Client: My target is the protein FdhD from Methanomicrobiaceae, possibly just one domain of it.

Target sequence: MTDENYAGAAEFIDAVKVTGGKSENIEDLTALEDQVTVLLNGVTVTSQVATSSNLDELGAGYVITEGLCKDVKSVHTDGNTNTVYVTSDSVTENFRKIQIKTAETQTGTSGGVESAVAATVSKRKAIATVKAPHVIESDIEIGIDDIYRATKEIISDLWVKTGGVHCSVLFREGGEIVAVMTDVGRHNTVDKVVGSAILNGIDLNKCFLGCTGRQPYGMVKKCMNAGIPIIISKAASTADGIRLARESGITLICFARGERFTVYSNPQRVRGVKTDQ

Starting minibinder sequence: MEELLKQLEKLEKKMEEASEELEKLIDKMENSKDLKEILFHLQKFEFAYEDVLEAYEIFVHDFKEWIEEQ

Predicted starting complex, target first:
Amino acid sequence: MTDENYAGAAEFIDAVKVTGGKSENIEDLTALEDQVTVLLNGVTVTSQVATSSNLDELGAGYVITEGLCKDVKSVHTDGNTNTVYVTSDSVTENFRKIQIKTAETQTGTSGGVESAVAATVSKRKAIATVKAPHVIESDIEIGIDDIYRATKEIISDLWVKTGGVHCSVLFREGGEIVAVMTDVGRHNTVDKVVGSAILNGIDLNKCFLGCTGRQPYGMVKKCMNAGIPIIISKAASTADGIRLARESGITLICFARGERFTVYSNPQRVRGVKTDQ
Amino acid sequence: MEELLKQLEKLEKKMEEASEELEKLIDKMENSKDLKEILFHLQKFEFAYEDVLEAYEIFVHDFKEWIEEQ
């Protein structure tokens, strides 16, 4: 229960709440959303809707979770334009494909709409053509109580008050919370916790993730690219998401609410869970 | 049963939100020549639609468990 860091994430709006015919003046906490642009090494790699908070973390995480680079050298945000500038010394072939496509559409004017659109389309196509999963090898283990706690912590105070932003909580092995991130978009919350970990020197291979959002292929792929071995979600996955989790060495836990959950992959990381063939 | 009805209420709320975002997207596709603006509203609709899927899938999962307990 904390509302100390709302800058850029939410604001209070005066409203009248009516319940059973009775009126009540309230200040309603409402989530913010805006267009955010991310550049990697001077090349626009995405332009997307996000909550305009923790944008350094969003940009740093995005380039890692989308498989565009293996490290972040620097990040800074121009808050006037909601533009995040990330640099890296370890870019991947997926980034080079975006870089080449952007060069083909750009003719010498600085930072244009055409560049942002081209980068967005190129990234989506590159993701669709990637087939070989990264295999995560981690000996992290969690207990069933860690899963129950994660389901509690992802119901953040901001989520309760705003009625629906997504939340991700990153835990270190042993249960220490190392990041809590909210956003209107579920993908953005994962990018933000990954970015926080990277900027604070935290080894993602020794962490587990709690999140509110669905775990289709793209969400599981973000965790694969980041090296996160355990995902705990209150929501569902898909057949392709589960298949990727199994192939990439991720423990995927879904429908996690209260004291119930479903383990779809790599259950050996969860103490006290037994499986039959 | 009370929890299942609450989940349906959440699903209904999310469906209303998605319908509103779809209307905005349709308006921009009909009236805007700015591709960036159209893509912005497409992503907004995508977020809202994913929230509908989330609520629906949770309801179906819990409803199946409730049926098995009867």

What is the site like?

Consultant: It spans strands, loops and helices, mixing valines and alanines with several arginines. The binder meets it mainly through its second helix. All structures and binding effects here are computed estimates that would need confirming by experiment.

Client: Is binding lower or higher after the binder mutations K36R, E50D and E54Q?

Consultant: Higher, by prediction, so this candidate becomes the running best. Arg36 still touches target Val113, and the shorter Asp50 keeps the salt bridges to target Arg186 and Arg214. Gln54 trades a salt bridge with target Lys234 for a hydrogen bond to the target's Thr212 backbone. An amide can donate that bond where a carboxylate cannot, though no single mutation can take the credit.

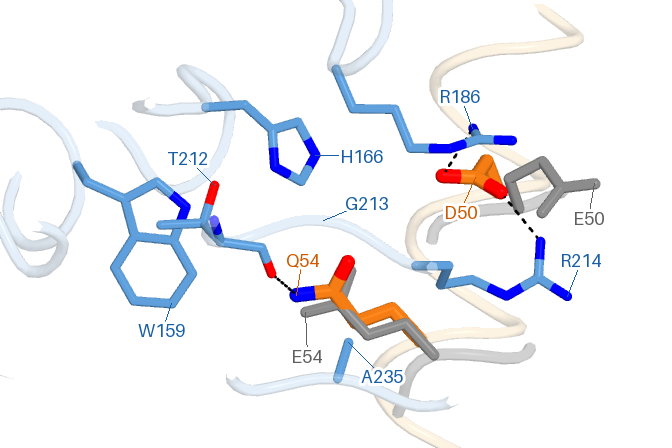
E54Q and E50D near target Arg186, Thr212 and Arg214, with old side chains gray, new ones orange and target residues blue. Each close-up shows one of several predicted models, with close polar atoms joined by dashes; the discussion ignores those that don't recur across predictions.

Client: How would Q54L change the interaction?

Consultant: It is predicted to weaken it sharply. Gln54 bonds to the target's Thr212 backbone while lying against Arg214 and Ala235; with leucine, the binder cannot be placed reliably. Leucine's side chain cannot hydrogen-bond, which may leave that backbone unpartnered.

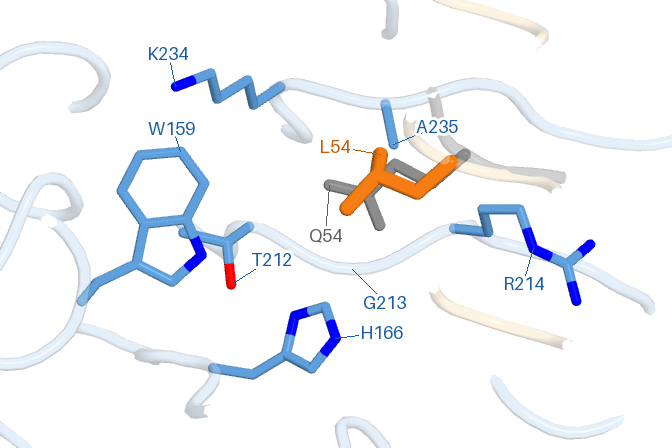
Q54L beside target Thr212, Arg214 and Ala235.

Client: Do F47Y and D50E build on the running best or undermine it?

Consultant: They keep pace in the predictions and are not carried forward. Tyr47 retains the ring's contacts with target Val49, Val184 and Gly185, adding a hydrogen bond to the Val49 backbone. Glu50 makes the same salt bridges as aspartate. The extra bond brings no net gain in this pairing.

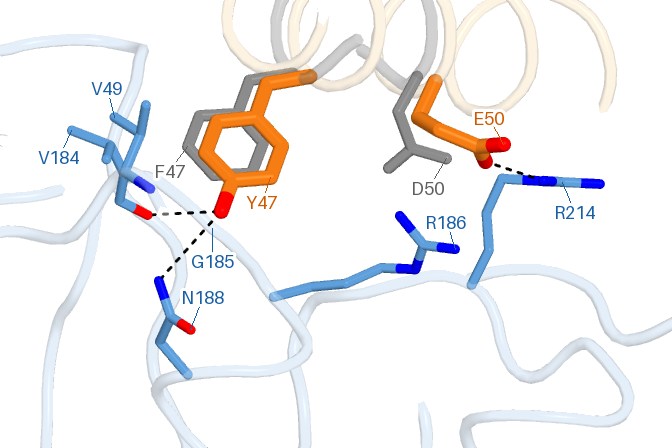
F47Y and D50E with target Val49, Val184, Arg186 and Arg214.

Client: Is the Y49H candidate a stronger or weaker binder?

Consultant: Neither: it is modelled about on par, and Tyr49 stays. Neither ring at this binder position makes lasting contact with the target, which probably explains the indifference.

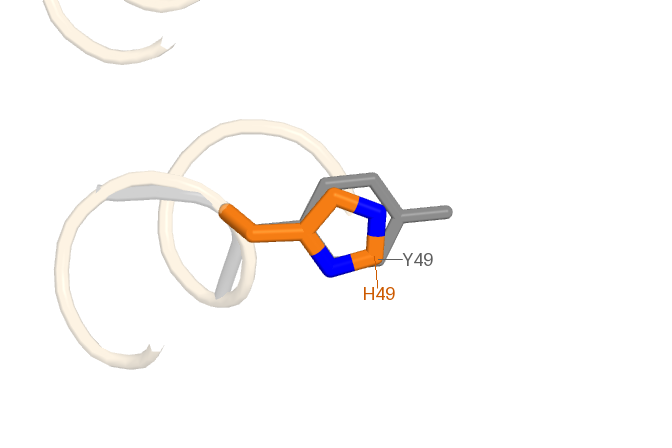
Y49H, with no target residue near enough to draw.

Client: Characterise the effect of L39D.

Consultant: Favourable: predicted binding improves, making this the running best. Leu39 only grazes target Val117. Asp39 rests against it, hydrogen-bonds to target Gln35 and forms a salt bridge with target Arg124, while binder Gln43 gains a bond to the target's Ser47 backbone. A carboxylate seems to use polar partners that leucine leaves idle.

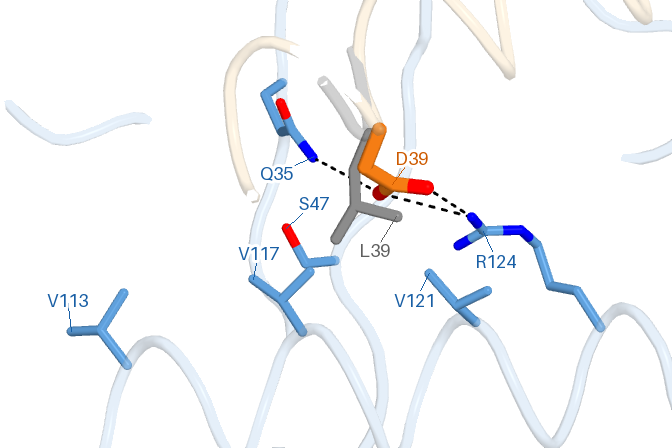
L39D among target Gln35, Val117 and Arg124.

Client: How does D39L with F47N stack up against the running best?

Consultant: Far behind it, as computed. Leu39 gives up the links to target Gln35 and Arg124. The smaller Asn47 only skims target Val49, Val184, Gly185 and His187, which phenylalanine covers. The first mutation reverses a known gain, and losing the ring plausibly adds to the cost.

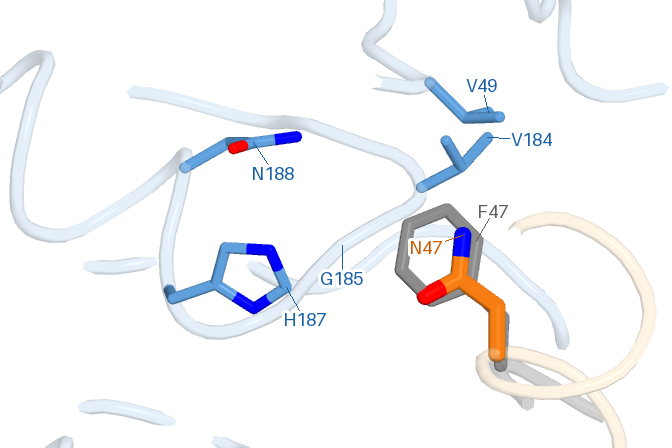
F47N facing target Val49, Val184, Gly185 and His187.

Client: Is binding lower or higher after Q43E and E57R?

Consultant: Much lower, by prediction, and no dependable complex emerges. Gln43 bonds to the target's backbone at Ser47 and Val49, and glutamate lacks its donor group. Glu57 pairs with target Arg214, which an arginine would be expected to repel. Either mutation could be responsible.

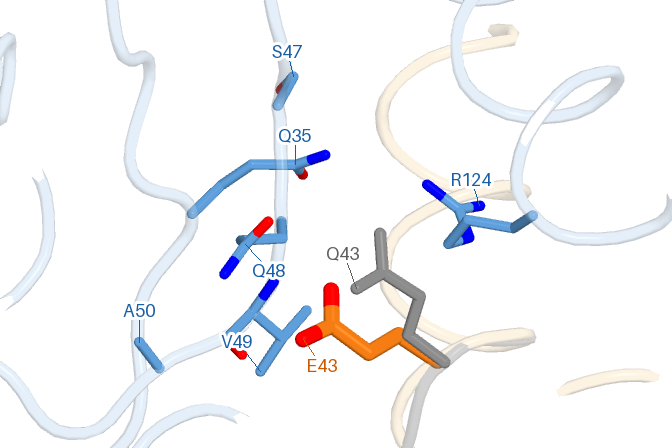
Q43E laid onto the earlier design's pose, near target Ser47, Val49 and Arg124.

Client: How would K44R and Q54K change the interaction?

Consultant: They are expected to weaken it greatly, leaving the binder's placement uncertain. Arg44 could in principle preserve lysine's salt bridge with target Glu33. Lys54 replaces the amide bonded to target Thr212 with a positive charge near Arg214. That makes it the likelier cause, though it is not isolated.

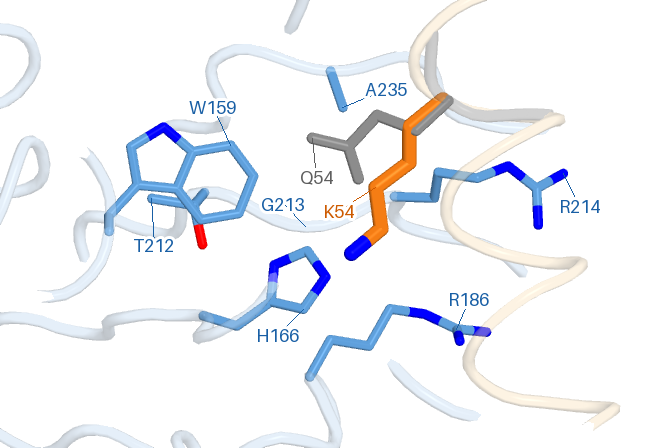
Q54K laid onto the earlier design's pose, near target Arg186, Thr212 and Arg214.

Client: Do L53T and H61F build on the running best or undermine it?

Consultant: Predicted binding holds level, so neither is adopted. Thr53 touches target Arg214 as leucine does, and Phe61 replaces histidine against target Phe255. With the same partners retained, both positions appear to have some latitude.

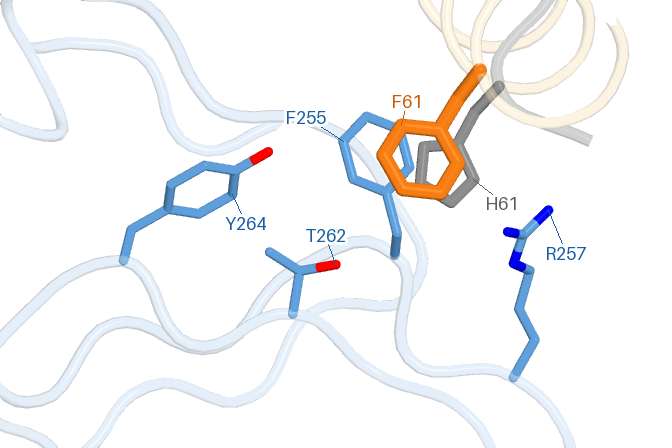
H61F beside target Phe255 and Arg257.

Client: Is the E57F candidate stronger or weaker?

Consultant: Weaker, in the model. Phe57 keeps glutamate's contact with target Ala236 but loses the salt bridge to Arg214. A nonpolar ring apparently cannot make up for the charge.

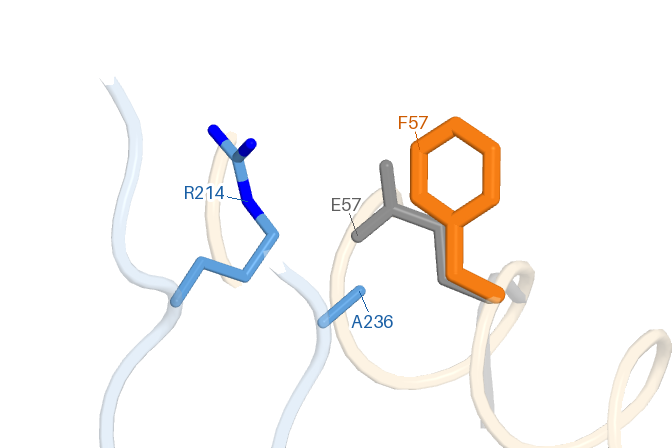
E57F next to target Arg214 and Ala236.

Client: Characterise the effect of K10I with F47Y.

Consultant: Favourable: computed binding improves, and both enter the running best. Lys10, on the binder's first helix, sits near the like-charged target Lys234; Ile10 removes that charge and makes no lasting contact. Tyr47 keeps the ring's packing and hydrogen-bonds to target His187 and the Val49 backbone. Binder Gln54 also gains a bond to the target's Arg214 backbone. Less repulsion and new bonds may both help, but F47Y was neutral in its earlier pairing, so the credit remains undivided.

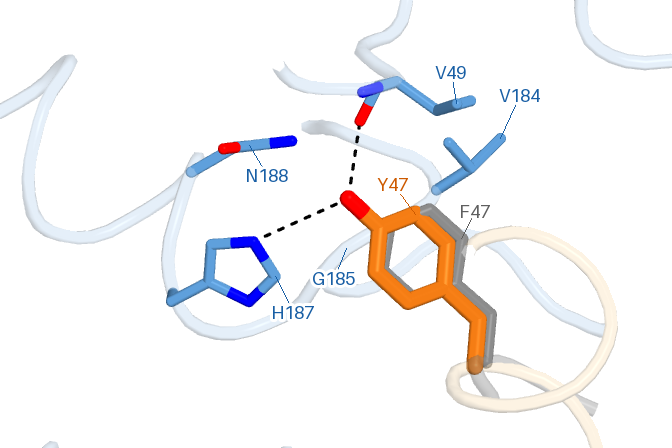
F47Y with target Val49, Val184, Gly185 and His187.

Client: How does the candidate with L35V, Q43R and K44Q stack up?

Consultant: Far behind, by prediction. Val35, like leucine, only brushes the target. Arg43 loses the backbone bonds to target Ser47 and Val49 and brings positive charge close to Arg124. Gln44 reduces the salt bridge with target Glu33 to a hydrogen bond. Binder Asp39 also loses its links to target Gln35 and Arg124, suggesting that the whole polar cluster is disturbed.

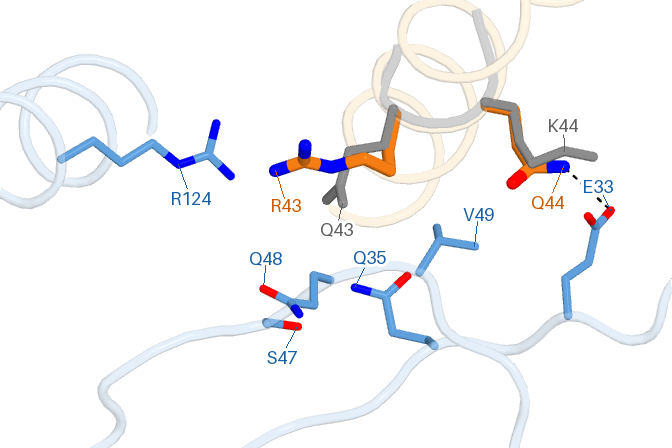
Q43R and K44Q near target Glu33, Ser47, Val49 and Arg124.

Client: Is binding lower or higher after E57M?

Consultant: Lower, as modelled. Methionine still reaches target Ala236 but cannot form glutamate's salt bridge with Arg214. A flexible chain and a rigid ring both fall short here, pointing to the missing negative charge.

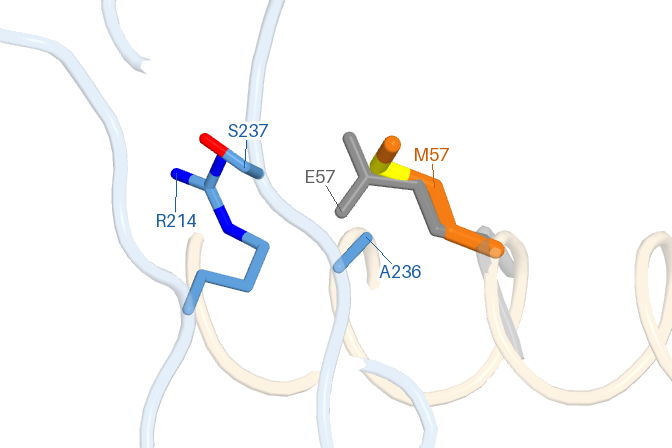
E57M beside target Arg214 and Ala236.

Client: How would Q54Y, I58Y and D62W change the interaction?

Consultant: They would weaken it substantially, the predictions say. Tyr54 reaches target Trp159 but loses the backbone bonds to Thr212 and Arg214. Tyr58 leaves target Ala235 and only skims nearby residues. Trp62 lies against target Phe255, Arg257 and Arg260, without aspartate's salt bridges to those arginines. Together, the big rings seem a poor trade for specific polar pairings.

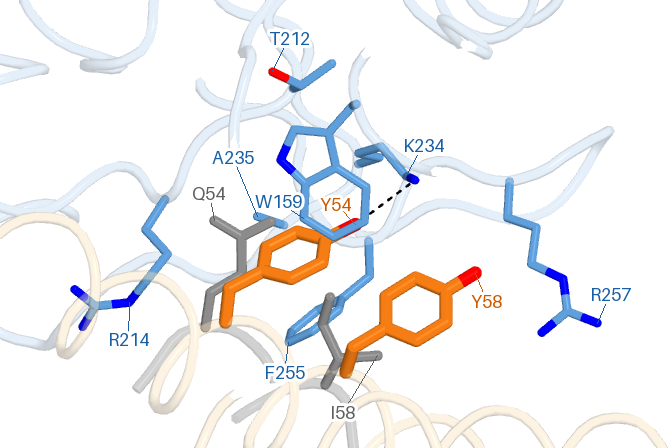
Q54Y and I58Y among target Trp159, Thr212, Arg214, Ala235 and Arg257.

Client: Do Q54E and I58L build on the running best or undermine it?

Consultant: They undermine its predicted binding. Glu54 regains the salt bridge with target Lys234 but forfeits the backbone bonds, while Leu58 shifts from target Ala235 to Arg257. This fits a preference for glutamine at binder position 54, although the leucine may contribute.

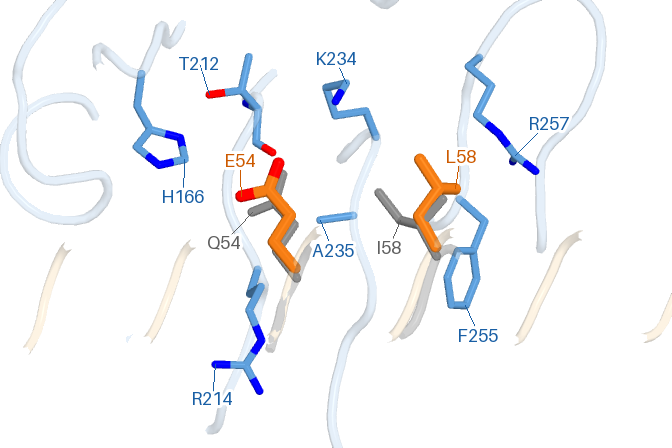
Q54E and I58L near target Thr212, Lys234, Ala235 and Arg257.

Client: Is the F40L candidate stronger or weaker?

Consultant: It is predicted to be weaker. Phe40 spreads across target Glu33, Asp34, Gln35 and Val49, whereas leucine reaches only Gln35. Binder Asp39 also loses its bond to that glutamine. The broad ring probably both covers this surface and steadies its neighbour.

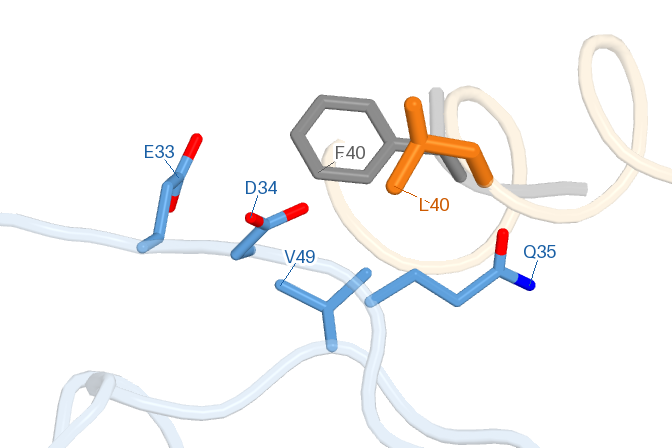
F40L against target Glu33, Asp34, Gln35 and Val49.

Client: Characterise the effect of I58E.

Consultant: Unfavourable: modelled binding suffers. Glu58 gains a salt bridge with target Lys234 but abandons isoleucine's contact with Ala235. Binder Gln54 loses its bond to the target's Arg214 backbone, and binder Asp62 its bridge to target Arg260. The new charge pair apparently does not repay those losses.

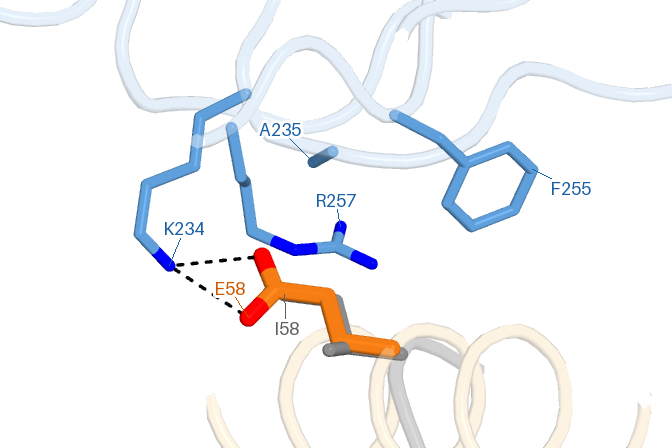
I58E near target Lys234, Ala235 and Arg257.

Client: Which design comes out best overall?

Consultant: The one carrying K10I, K36R, L39D, F47Y, E50D and E54Q. It is predicted to bind far better than the start, with a confidently modelled interface.

Final sequence: MEELLKQLEILEKKMEEASEELEKLIDKMENSKDLREIDFHLQKFEYAYDDVLQAYEIFVHDFKEWIEEQ

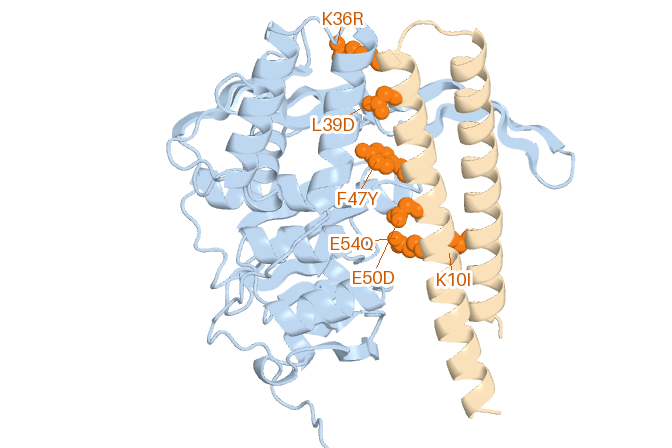
The whole final complex, with the target pale blue, the binder pale orange and side chains that differ from the start as orange spheres.

Client: So what does this target want from a binder?

Consultant: The predictions favour a helix that meets the target's arginines with acids: Asp39 for Arg124, an acid at 50 for Arg186 and Arg214, and Glu57 for Arg214. Support is clearest at 39 and 57, where single mutations isolate the effect. The best design also pairs binder Asp62 and Glu65 with target Arg260, and binder Lys44 with target Glu33.

They favour glutamines at binder positions 43 and 54 to hydrogen-bond with the target's backbone, aromatic rings at 40 and 47 around target Val49, and isoleucine at 58 against target Ala235. Binder positions 49, 53 and 61 look more permissive.

By the same predictions, avoid positive charge near the target's arginines and Lys234, smaller replacements for those rings, and nonpolar side chains in place of the key acids or Gln54. Judge any new salt bridge by the backbone bonds and packing it displaces.